Let's begin with the surface that our nanobody covers on a bacterial GTP cyclohydrolase 1. It takes in the exposed edge of a beta strand, a helix with hydrophobic and polar residues side by side, and a rim of loops and helices dotted with charges.

Here is the target: MTRTPQPSNFPEGPMPDSHRGETTSGEQNMEQLERAFELLIEGLGLDRSDSHLQDTPRRAAEAWAKELCAGLNGPQFRLTTFPVESEADSSMVALQQIPVKSICAHHLLPILGWATVAYVPNGQLCGLSKLSRVVDHFARRPQVQERLTNQIADFLQTGLHPQGVAVQVKASHMCMELRGVNHTGLMTTSTLRGVFLEDTTLREEFMQLANNGK

And here is the starting binder: QVQLQESGGGLVQAGGSLRLSCTTSGRTSSIFELSWFRQAPGEEREFVGAIFQKYGATDYADSVKGRFTISRDNAKNTFYLQMNSLKTEDTAVYYCAAFVRVDSRYLYFFIYWGQGTQVTVSS

A model of the two together, with the target as the first chain:
């Protein structure tokens, strides 16, 4: 028993630019990245003949280009949406415990945490795997946590045309844990759109859900 | 509340076929979406395809459309990834995932992951 999915109602549209300082997209140069890590090792005064460091420039370049910054080359993903049965169309849909693996734009050190993403549908549900992919797309690049949170919300608002969107990110910033005064703590950022701004009960339910989801 | 176990991975020649299984247990009636992801060495985990529990509709990444098919056997609490016309770039660890409704009064979901199964496609 198989049902053909309804075509998406998402308007085809460009992804928002990530920020003004970006010069190119999809033009990563693996040789340059590998050389940058060679220079990093040399600049720290380390011995490149060390067996633990011999492949480090190649491995680091690959990790940065293909994993940590994979979002810089992120293709558009367009949605197959599915109709909900009518009585569920106004209920909040939320996905908790979405991993956030990002890099601080200021020091290129890790930002690690979790996101909770919610929307109130306008007649259509998207696949839940798409919500996690949106988070990953914006997280896997040099980021500022407030910007990351807003970019996720804006993308969902313009891509799904929901009655509202809510996004919370809770993350540790390794630059705070490894540098300076060695503070430990989670930075929490939230962005609310549409009905989440207007309906206090809905907003409180989202905040409770996000705080309980970790 | 939901546990997932993949099986069926292995070594296969390019052009060949392989079927992966994901057996679910626990509160399986709360599953909204079952999906396959994969992660090649040095790459991020990428979406492969999904099946939606209520309607049985499927969705696939462009890179696998026409070659991969997801199906389900509800009597066995198992869903499958049939992989045909395999290419060397399909080599990856394949993960199943379940998006599970945690409260019947609300549309709130958690994601649960399996441990992964290796697929290696040789030329």
């Amino acid at each position: 028993m198989t049902r053909t999915p309804q075509p998406s109602n998402f308007p085809e549209g460009p992804m928002p630019d990530s920020h003004r300082g970006e010069t190119t997209s999809g033009e990563q140069n693996m040789e340059q990245l590998e050389r940058a890590f060679e220079l990093l090792i040399e600049g720290l005064g380390l011995d490149r003949s060390d067996s633990h460091l011999q492949d480090t420039p190649r491995r680091a370049a690959e990790a940065w280009a293909k994993e940590l910054c994979a979002g810089l080359n992120g293709p558009q993903f367009r949605l197959t949406t599915f109709p909900v049965e009518s009585e569920a169309d106004s209920s909040m849909v939320a996905l908790q415990q979405i991993p956030v693996k990002s890099i601080c734009a200021h020091h290129l050190l890790p930002i690690l945490g979790w996101a909770t993403v919610a929307y109130v549908p306008n007649g259509q549900l998207c696949g839940l795997s798409k919500l996690s992919r949106v988070v990953d797309h914006f997280a896997r690049r040099p980021q500022v946590q407030e910007r990351l949170t807003n970019q996720i919300a804006d993308f969902l608002q313009t891509g799904l045309h929901p009655q509202g969107v809510a996004v919370q990110v809770k993350a540790s910033h390794m630059c705070m844990e490894l540098r300076g005064v060695n503070h430990t703590g989670l930075m929490t950022t939230s962005t609310l759109r549409g009905v989440f701004l207007e309906d206090t009960t809905l907003r409180e339910e989202f905040m409770q859900l996000a705080n309980n989801g970790k | 509340q939901v546990q997932l176990q993949e099986s069926g991975g292995g070594l296969v020649q390019a052009g060949g076929s392989l079927r992966l299984s994901c057996t679910t247990s626990g509160r399986t009636s709360s599953i909204f979406e079952l999906s396959w992801f994969r992660q090649a060495p040095g790459e991020e985990r990428e979406f492969v395809g999904a099946i939606f529990q209520k309607y049985g509709a499927t969705d696939y990444a462009d890179s696998v459309k026409g070659r991969f098919t997801i199906s389900r056997d509800n009597a066995k609490n198992t869903f499958y990834l049939q992989m045909n016309s395999l290419k060397t770039e399909d080599t990856a660890v394949y993960y199943c995932a379940a998006f599970v409704r945690v409260d019947s009064r609300y549309l709130y979901f958690f994601i649960y992951w399996g441990q992964g199964t290796q697929v290696t496609v040789s030329s």

Every structure and outcome here is computed, and nothing has been measured in a lab. Numbering runs sequentially along each chain, without an antibody scheme.

At the start, the binder's CDR3 loop lies along the strand, where its Leu107 and Phe109 form backbone hydrogen bonds in the stretch from target Ala94 to Gln96. Binder Glu33 and Phe99 meet target Leu128 and Ser129 on the helix, while CDR2 reaches target Phe82. Each variant is made from the best design so far, the baseline, and compared with it.

We start with p.Leu107Ala in CDR3: predicted to be on par with the baseline. Leucine rests against target Ser91 and Val93. Alanine gives up Ser91 but keeps Val93 and the backbone hydrogen bond to target Ala94, which suggests that the backbone does much of the work here. We keep leucine.

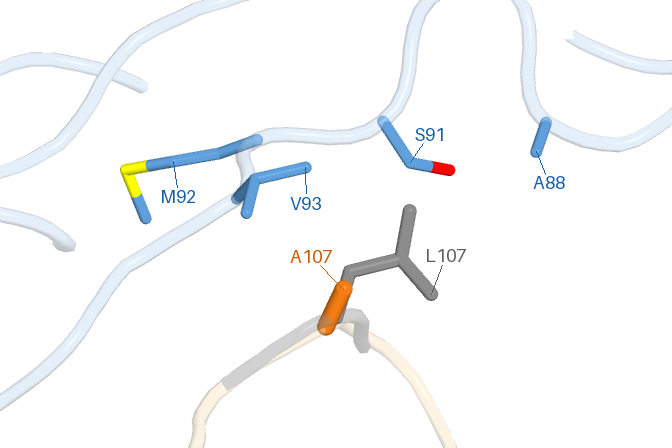
Here is p.Leu107Ala, with the old side chain gray, the new one orange, and target residues, including Ser91 and Val93, blue. Throughout, dashed lines are the polar contacts of just the one model drawn; the text goes by what most predictions agree on, which may be fewer bonds.

With p.Phe109Trp, also in CDR3, predicted binding weakens sharply. Phenylalanine sits against target Val93 and Leu128 while its backbone pairs with the strand. With tryptophan, the binder cannot be placed reliably, so we have no new contacts to read. Perhaps the larger ring does not fit, and phenylalanine stays.

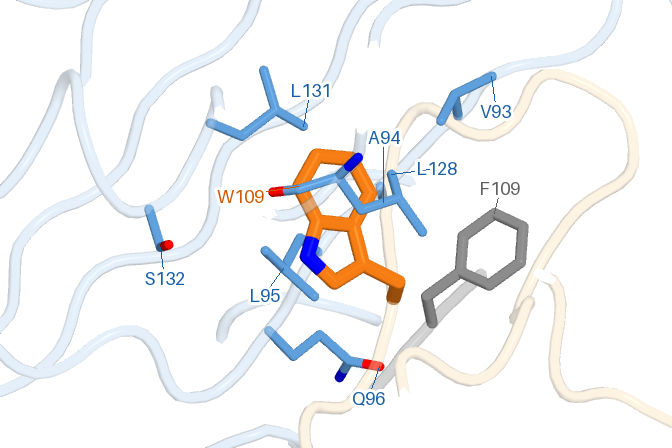
The p.Phe109Trp variant is laid onto the earlier pose, beside target Val93, Leu95 and Leu128.

The binder with p.Phe32Trp, in CDR1, is predicted to outbind the baseline by a wide margin. Both rings touch target Leu128, so the contacts alone do not explain the gain, though the broader indole may cover that hydrophobic side chain more fully. This becomes our baseline.

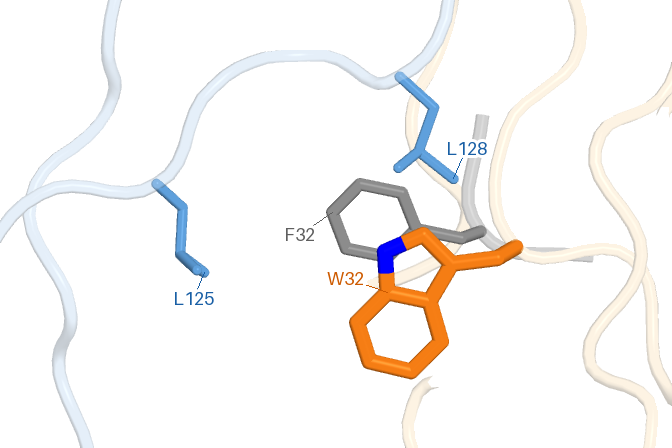
We see p.Phe32Trp with target Leu125 and Leu128.

In the presence of p.Tyr108Val, in CDR3, modelled binding appears unaffected. Tyrosine touches target Met92 and Leu209 and hydrogen-bonds to Glu205, whereas valine touches target Gln96 and Leu209. Neighbours seem to compensate: binder Arg105 forms a salt bridge with target Glu205, and binder Tyr106 settles against target Met92 and Glu205. The baseline is unchanged.

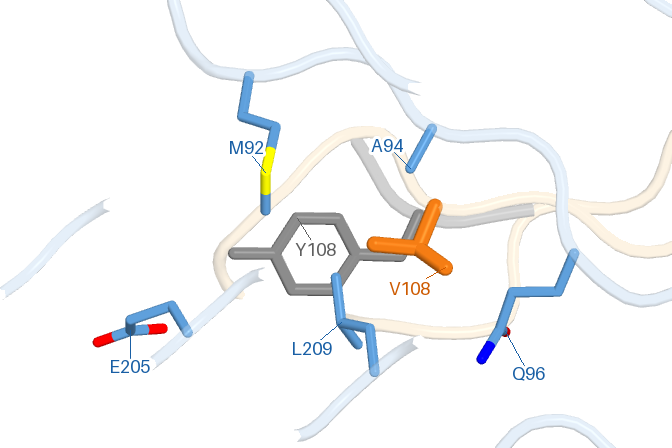
Target Met92, Gln96, Glu205 and Leu209 surround p.Tyr108Val.

The variant pairing p.Tyr108Val with p.Phe110Gln is expected to bind the target far better. Binder Phe110 lies against target Gln96 and Gln97; glutamine keeps both contacts and adds a hydrogen bond to Gln96. Binder Arg105 and Tyr106 engage as they did a moment ago, though Trp32 leaves target Leu128. Since valine alone is neutral, the gain points to Gln110, at least alongside Val108, and an amide plausibly suits this polar patch. Both substitutions go forward.

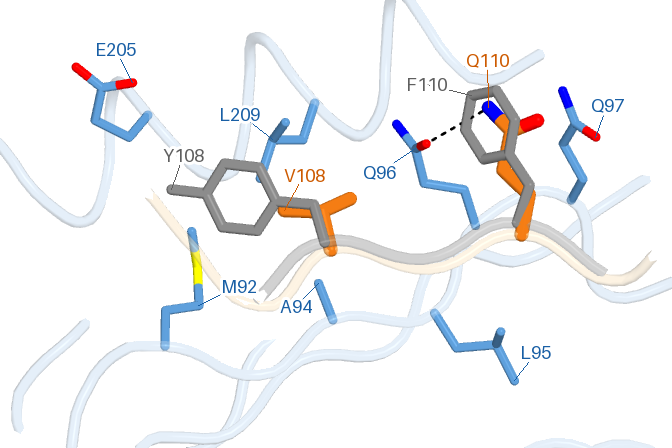
Here p.Tyr108Val and p.Phe110Gln appear with target Ala94, Gln96, Gln97 and Leu209.

Now p.Phe109Trp with p.Ile111Leu in CDR3: predicted to be a far poorer binder than the baseline. Tryptophan still reaches target Leu128, but the backbone hydrogen bonds to target Ala94 and Gln96 are gone. Leucine also loses isoleucine's contact with target Leu95. Tryptophan is the natural suspect, given its earlier result, but we cannot clear leucine. We take neither.

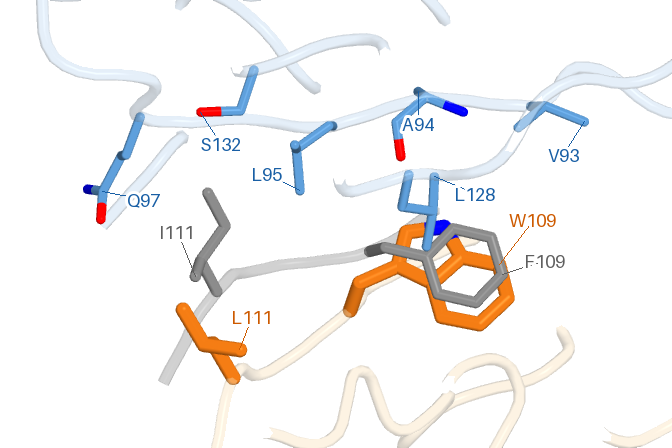
This view shows p.Phe109Trp and p.Ile111Leu with target Ala94, Leu95 and Leu128.

With p.Phe52Leu, in CDR2, predicted binding holds steady. Phenylalanine contacts target Phe82 and Gly127. Leucine keeps Phe82, and binder Glu33 picks up target Gly127. An aromatic ring seems dispensable here, but with no gain, the baseline stands.

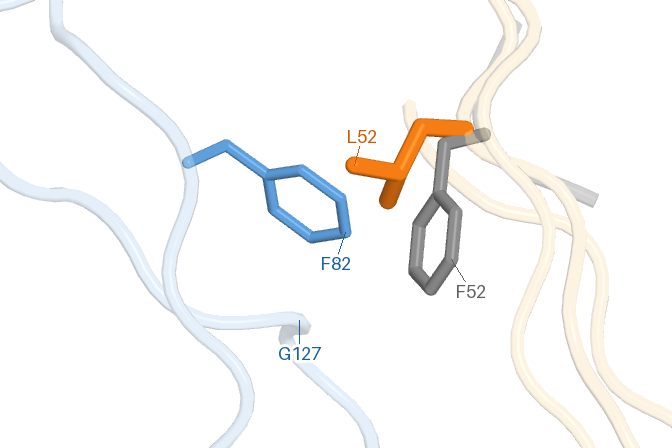
Target Phe82 and Gly127 are drawn beside p.Phe52Leu.

The binder with both p.Phe52Leu and p.Arg105Lys is expected to match the baseline. Leucine behaves as before, and in CDR3, lysine preserves arginine's salt bridge to target Glu205. Either positive side chain apparently serves that carboxylate. Neither substitution is adopted.

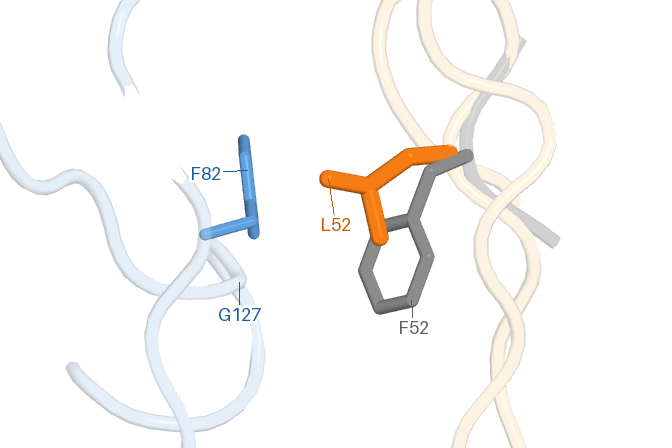
The p.Phe52Leu substitution from this pair is shown with target Phe82 and Gly127.

In the presence of p.Phe99Pro, in CDR3, modelled binding appears diminished. The phenyl ring spans target Leu95, Leu128 and Ser129, while proline reaches only Leu128. Target Ser129 gains a hydrogen bond from binder Ser35 but loses contact with binder Phe47. Proline probably leaves this patch less well covered, and it may also constrain the backbone. We retain Phe99.

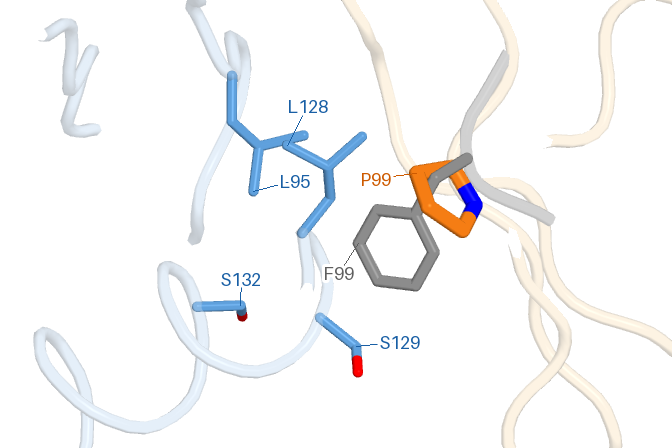
We see p.Phe99Pro with target Leu95, Leu128 and Ser129.

The p.Tyr55Asp variant, in CDR2, is predicted to bind about as well as the baseline. Tyrosine leans on target Glu85 and Leu125, while aspartate finds no lasting partner, and binder Phe52 slips off target Phe82. The contacts do not explain why these losses cost so little. Tyrosine remains.

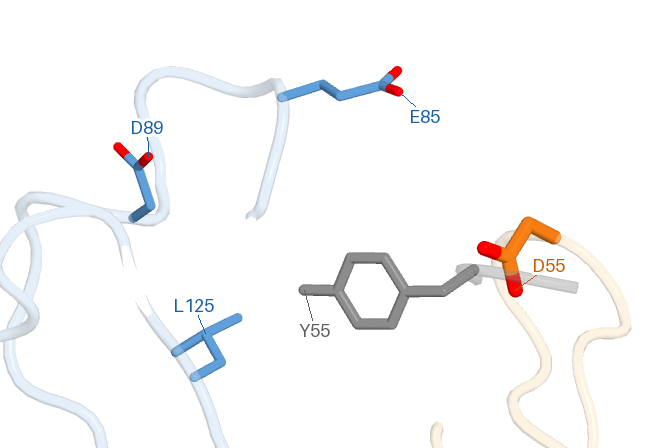
Here p.Tyr55Asp is drawn with target Glu85, Asp89 and Leu125.

Take p.Phe99His with p.Ile111Tyr, both in CDR3: expected to be a much poorer binder than the baseline. Histidine keeps phenylalanine's partners, target Leu95, Leu128 and Ser129, but brings a polar ring to the leucines. Tyrosine loses isoleucine's hold on target Leu95, and binder Val108 parts from target Ala94. Either substitution could disturb this hydrophobic patch, and we cannot separate them. Both are set aside.

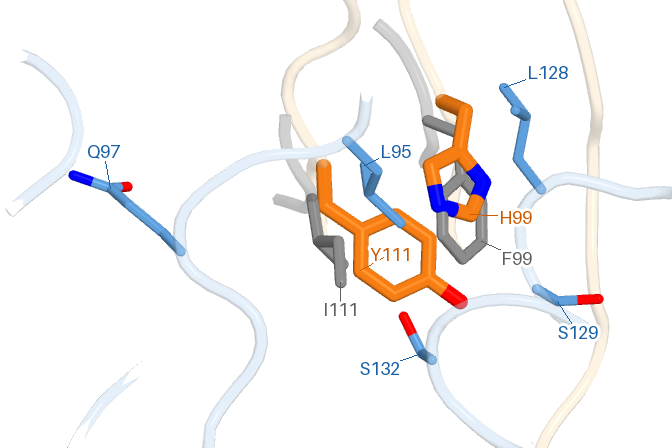
Target Leu95, Gln97, Leu128 and Ser129 accompany p.Phe99His and p.Ile111Tyr.

With p.Phe52Ile, back in CDR2, predicted binding improves. Isoleucine keeps target Phe82 and cedes target Gly127 to binder Glu33, just as leucine does. This time, though, binder Trp32 also regains target Leu128. Because leucine is neutral, smaller size cannot be the whole reason; branching close to the backbone may help seat the neighbouring loops. Ile52 joins the baseline.

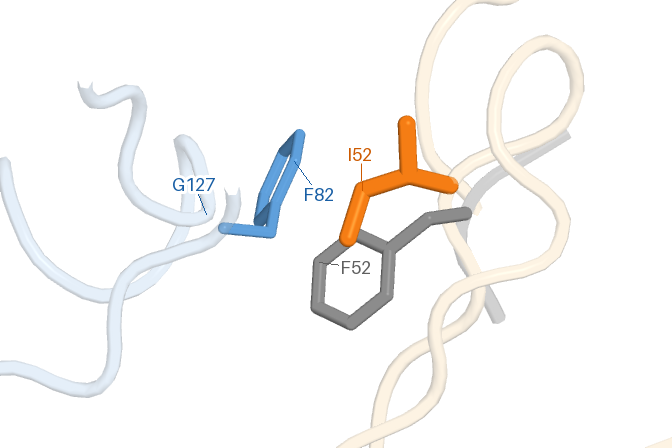
This view shows p.Phe52Ile beside target Phe82 and Gly127.

The binder with p.Tyr55Met is predicted to underperform that baseline. Binder Tyr55 now lies across target Phe82, Val84, Glu85, Asp89 and Leu125, hydrogen-bonding to Asp89 and the backbone of Glu85. Methionine keeps only the packing against Phe82 and Glu85. Why is aspartate tolerated earlier, then? Possibly because tyrosine is less engaged in that design, leaving less to lose. We keep tyrosine.

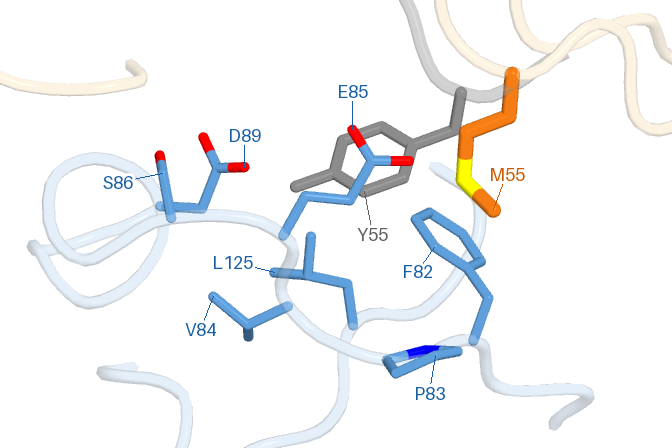
Here p.Tyr55Met appears among target Phe82, Val84, Glu85, Asp89 and Leu125.

In the presence of p.Ile111Phe, in CDR3, computed binding appears unchanged. Phenylalanine preserves the contact with target Leu95 and adds target Ile98, while binder Phe37 meets target Ser129. There seems to be room for a larger hydrophobic group, but added contacts need not bring a gain. Isoleucine stays.

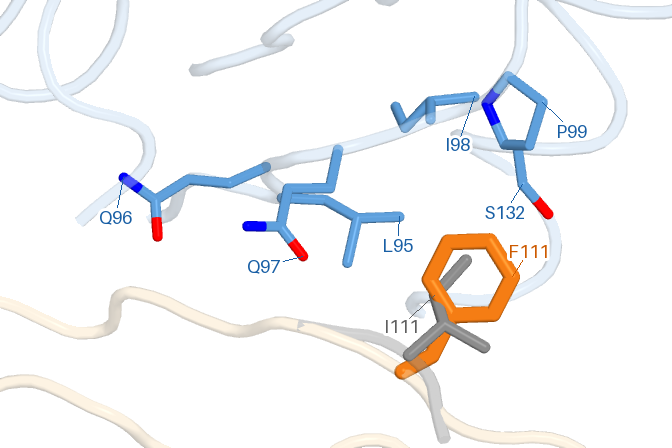
We see p.Ile111Phe with target Leu95, Gln97 and Ile98.

The variant combining p.Ala57Tyr in CDR2 with p.Phe99Leu in CDR3 is predicted to bind worse. Tyrosine keeps alanine's contact with target Phe82 and adds a hydrogen bond to target Glu85, but binder Tyr55 loses packing against target Val84 and Asp89. Leucine holds target Leu95 and Leu128 while letting go of Ser129. Crowding in CDR2 or thinner coverage of the helix could be responsible, and neither substitution goes forward.

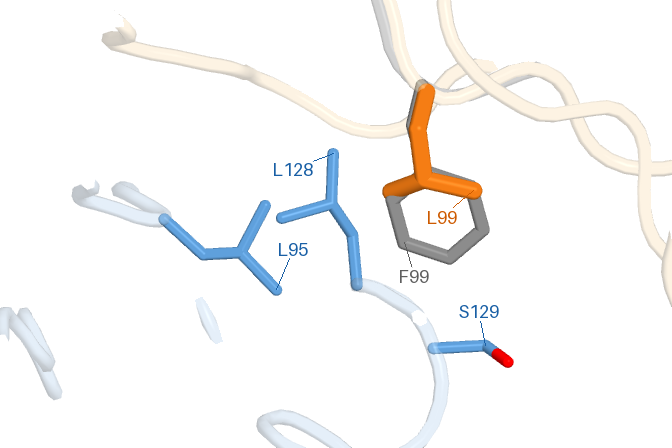
The p.Phe99Leu substitution is shown with target Leu95, Leu128 and Ser129.

Consider p.Val108Phe in CDR3: expected to be a poorer binder than the baseline. Phenylalanine keeps valine's contacts with target Ala94 and Leu209 but loses Gln96, and binder Tyr55 leaves target Val84. Bulk alone is a weak explanation, since tyrosine and valine are comparable earlier. The ring may need tyrosine's hydroxyl to reach target Glu205, or may fit less well alongside binder Gln110. Valine remains.

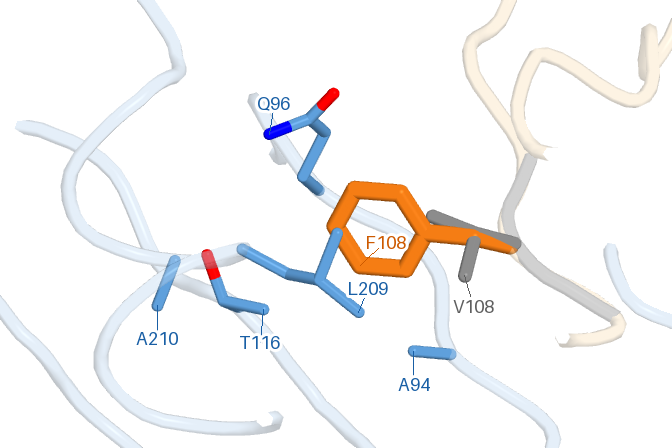
Target Ala94, Gln96 and Leu209 are drawn around p.Val108Phe.

Our best design therefore carries p.Phe32Trp, p.Phe52Ile, p.Tyr108Val and p.Phe110Gln. It is predicted to bind far better than the start, and its interface is modelled with confidence.

Here is its sequence: QVQLQESGGGLVQAGGSLRLSCTTSGRTSSIWELSWFRQAPGEEREFVGAIIQKYGATDYADSVKGRFTISRDNAKNTFYLQMNSLKTEDTAVYYCAAFVRVDSRYLVFQIYWGQGTQVTVSS

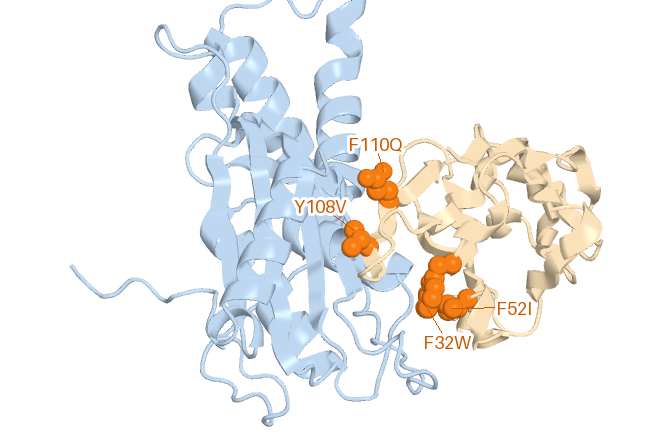
The whole final complex shows the target in pale blue, the binder in pale orange, and the side chains that differ from the start as orange spheres.

So what does this target want from a binder? Along the strand, the predictions favor a CDR3 that pairs backbone to backbone through binder positions 107 and 109, with phenylalanine at 109. Around it they favor valine at 108, glutamine at 110 facing target Gln96, and isoleucine or phenylalanine at 111 against target Leu95.

At the helix, they favor binder Trp32 and Phe99 covering target Leu128. At the loop bearing target Phe82, they favor a branched, hydrophobic Ile52 in the binder, together with Tyr55, which offers both a ring and hydrogen bonds. Binder Glu33, Glu44 and Asp59 supply further polar contacts, though no variant tests them.

There is some freedom: alanine serves at binder position 107, and lysine at 105. The predictions argue against tryptophan at 109, proline at 99 and, in the later designs, methionine at 55 or phenylalanine at 108. Be cautious, too, with other replacements for binder Phe99, and with leucine or tyrosine at 111, although that evidence comes only from paired substitutions.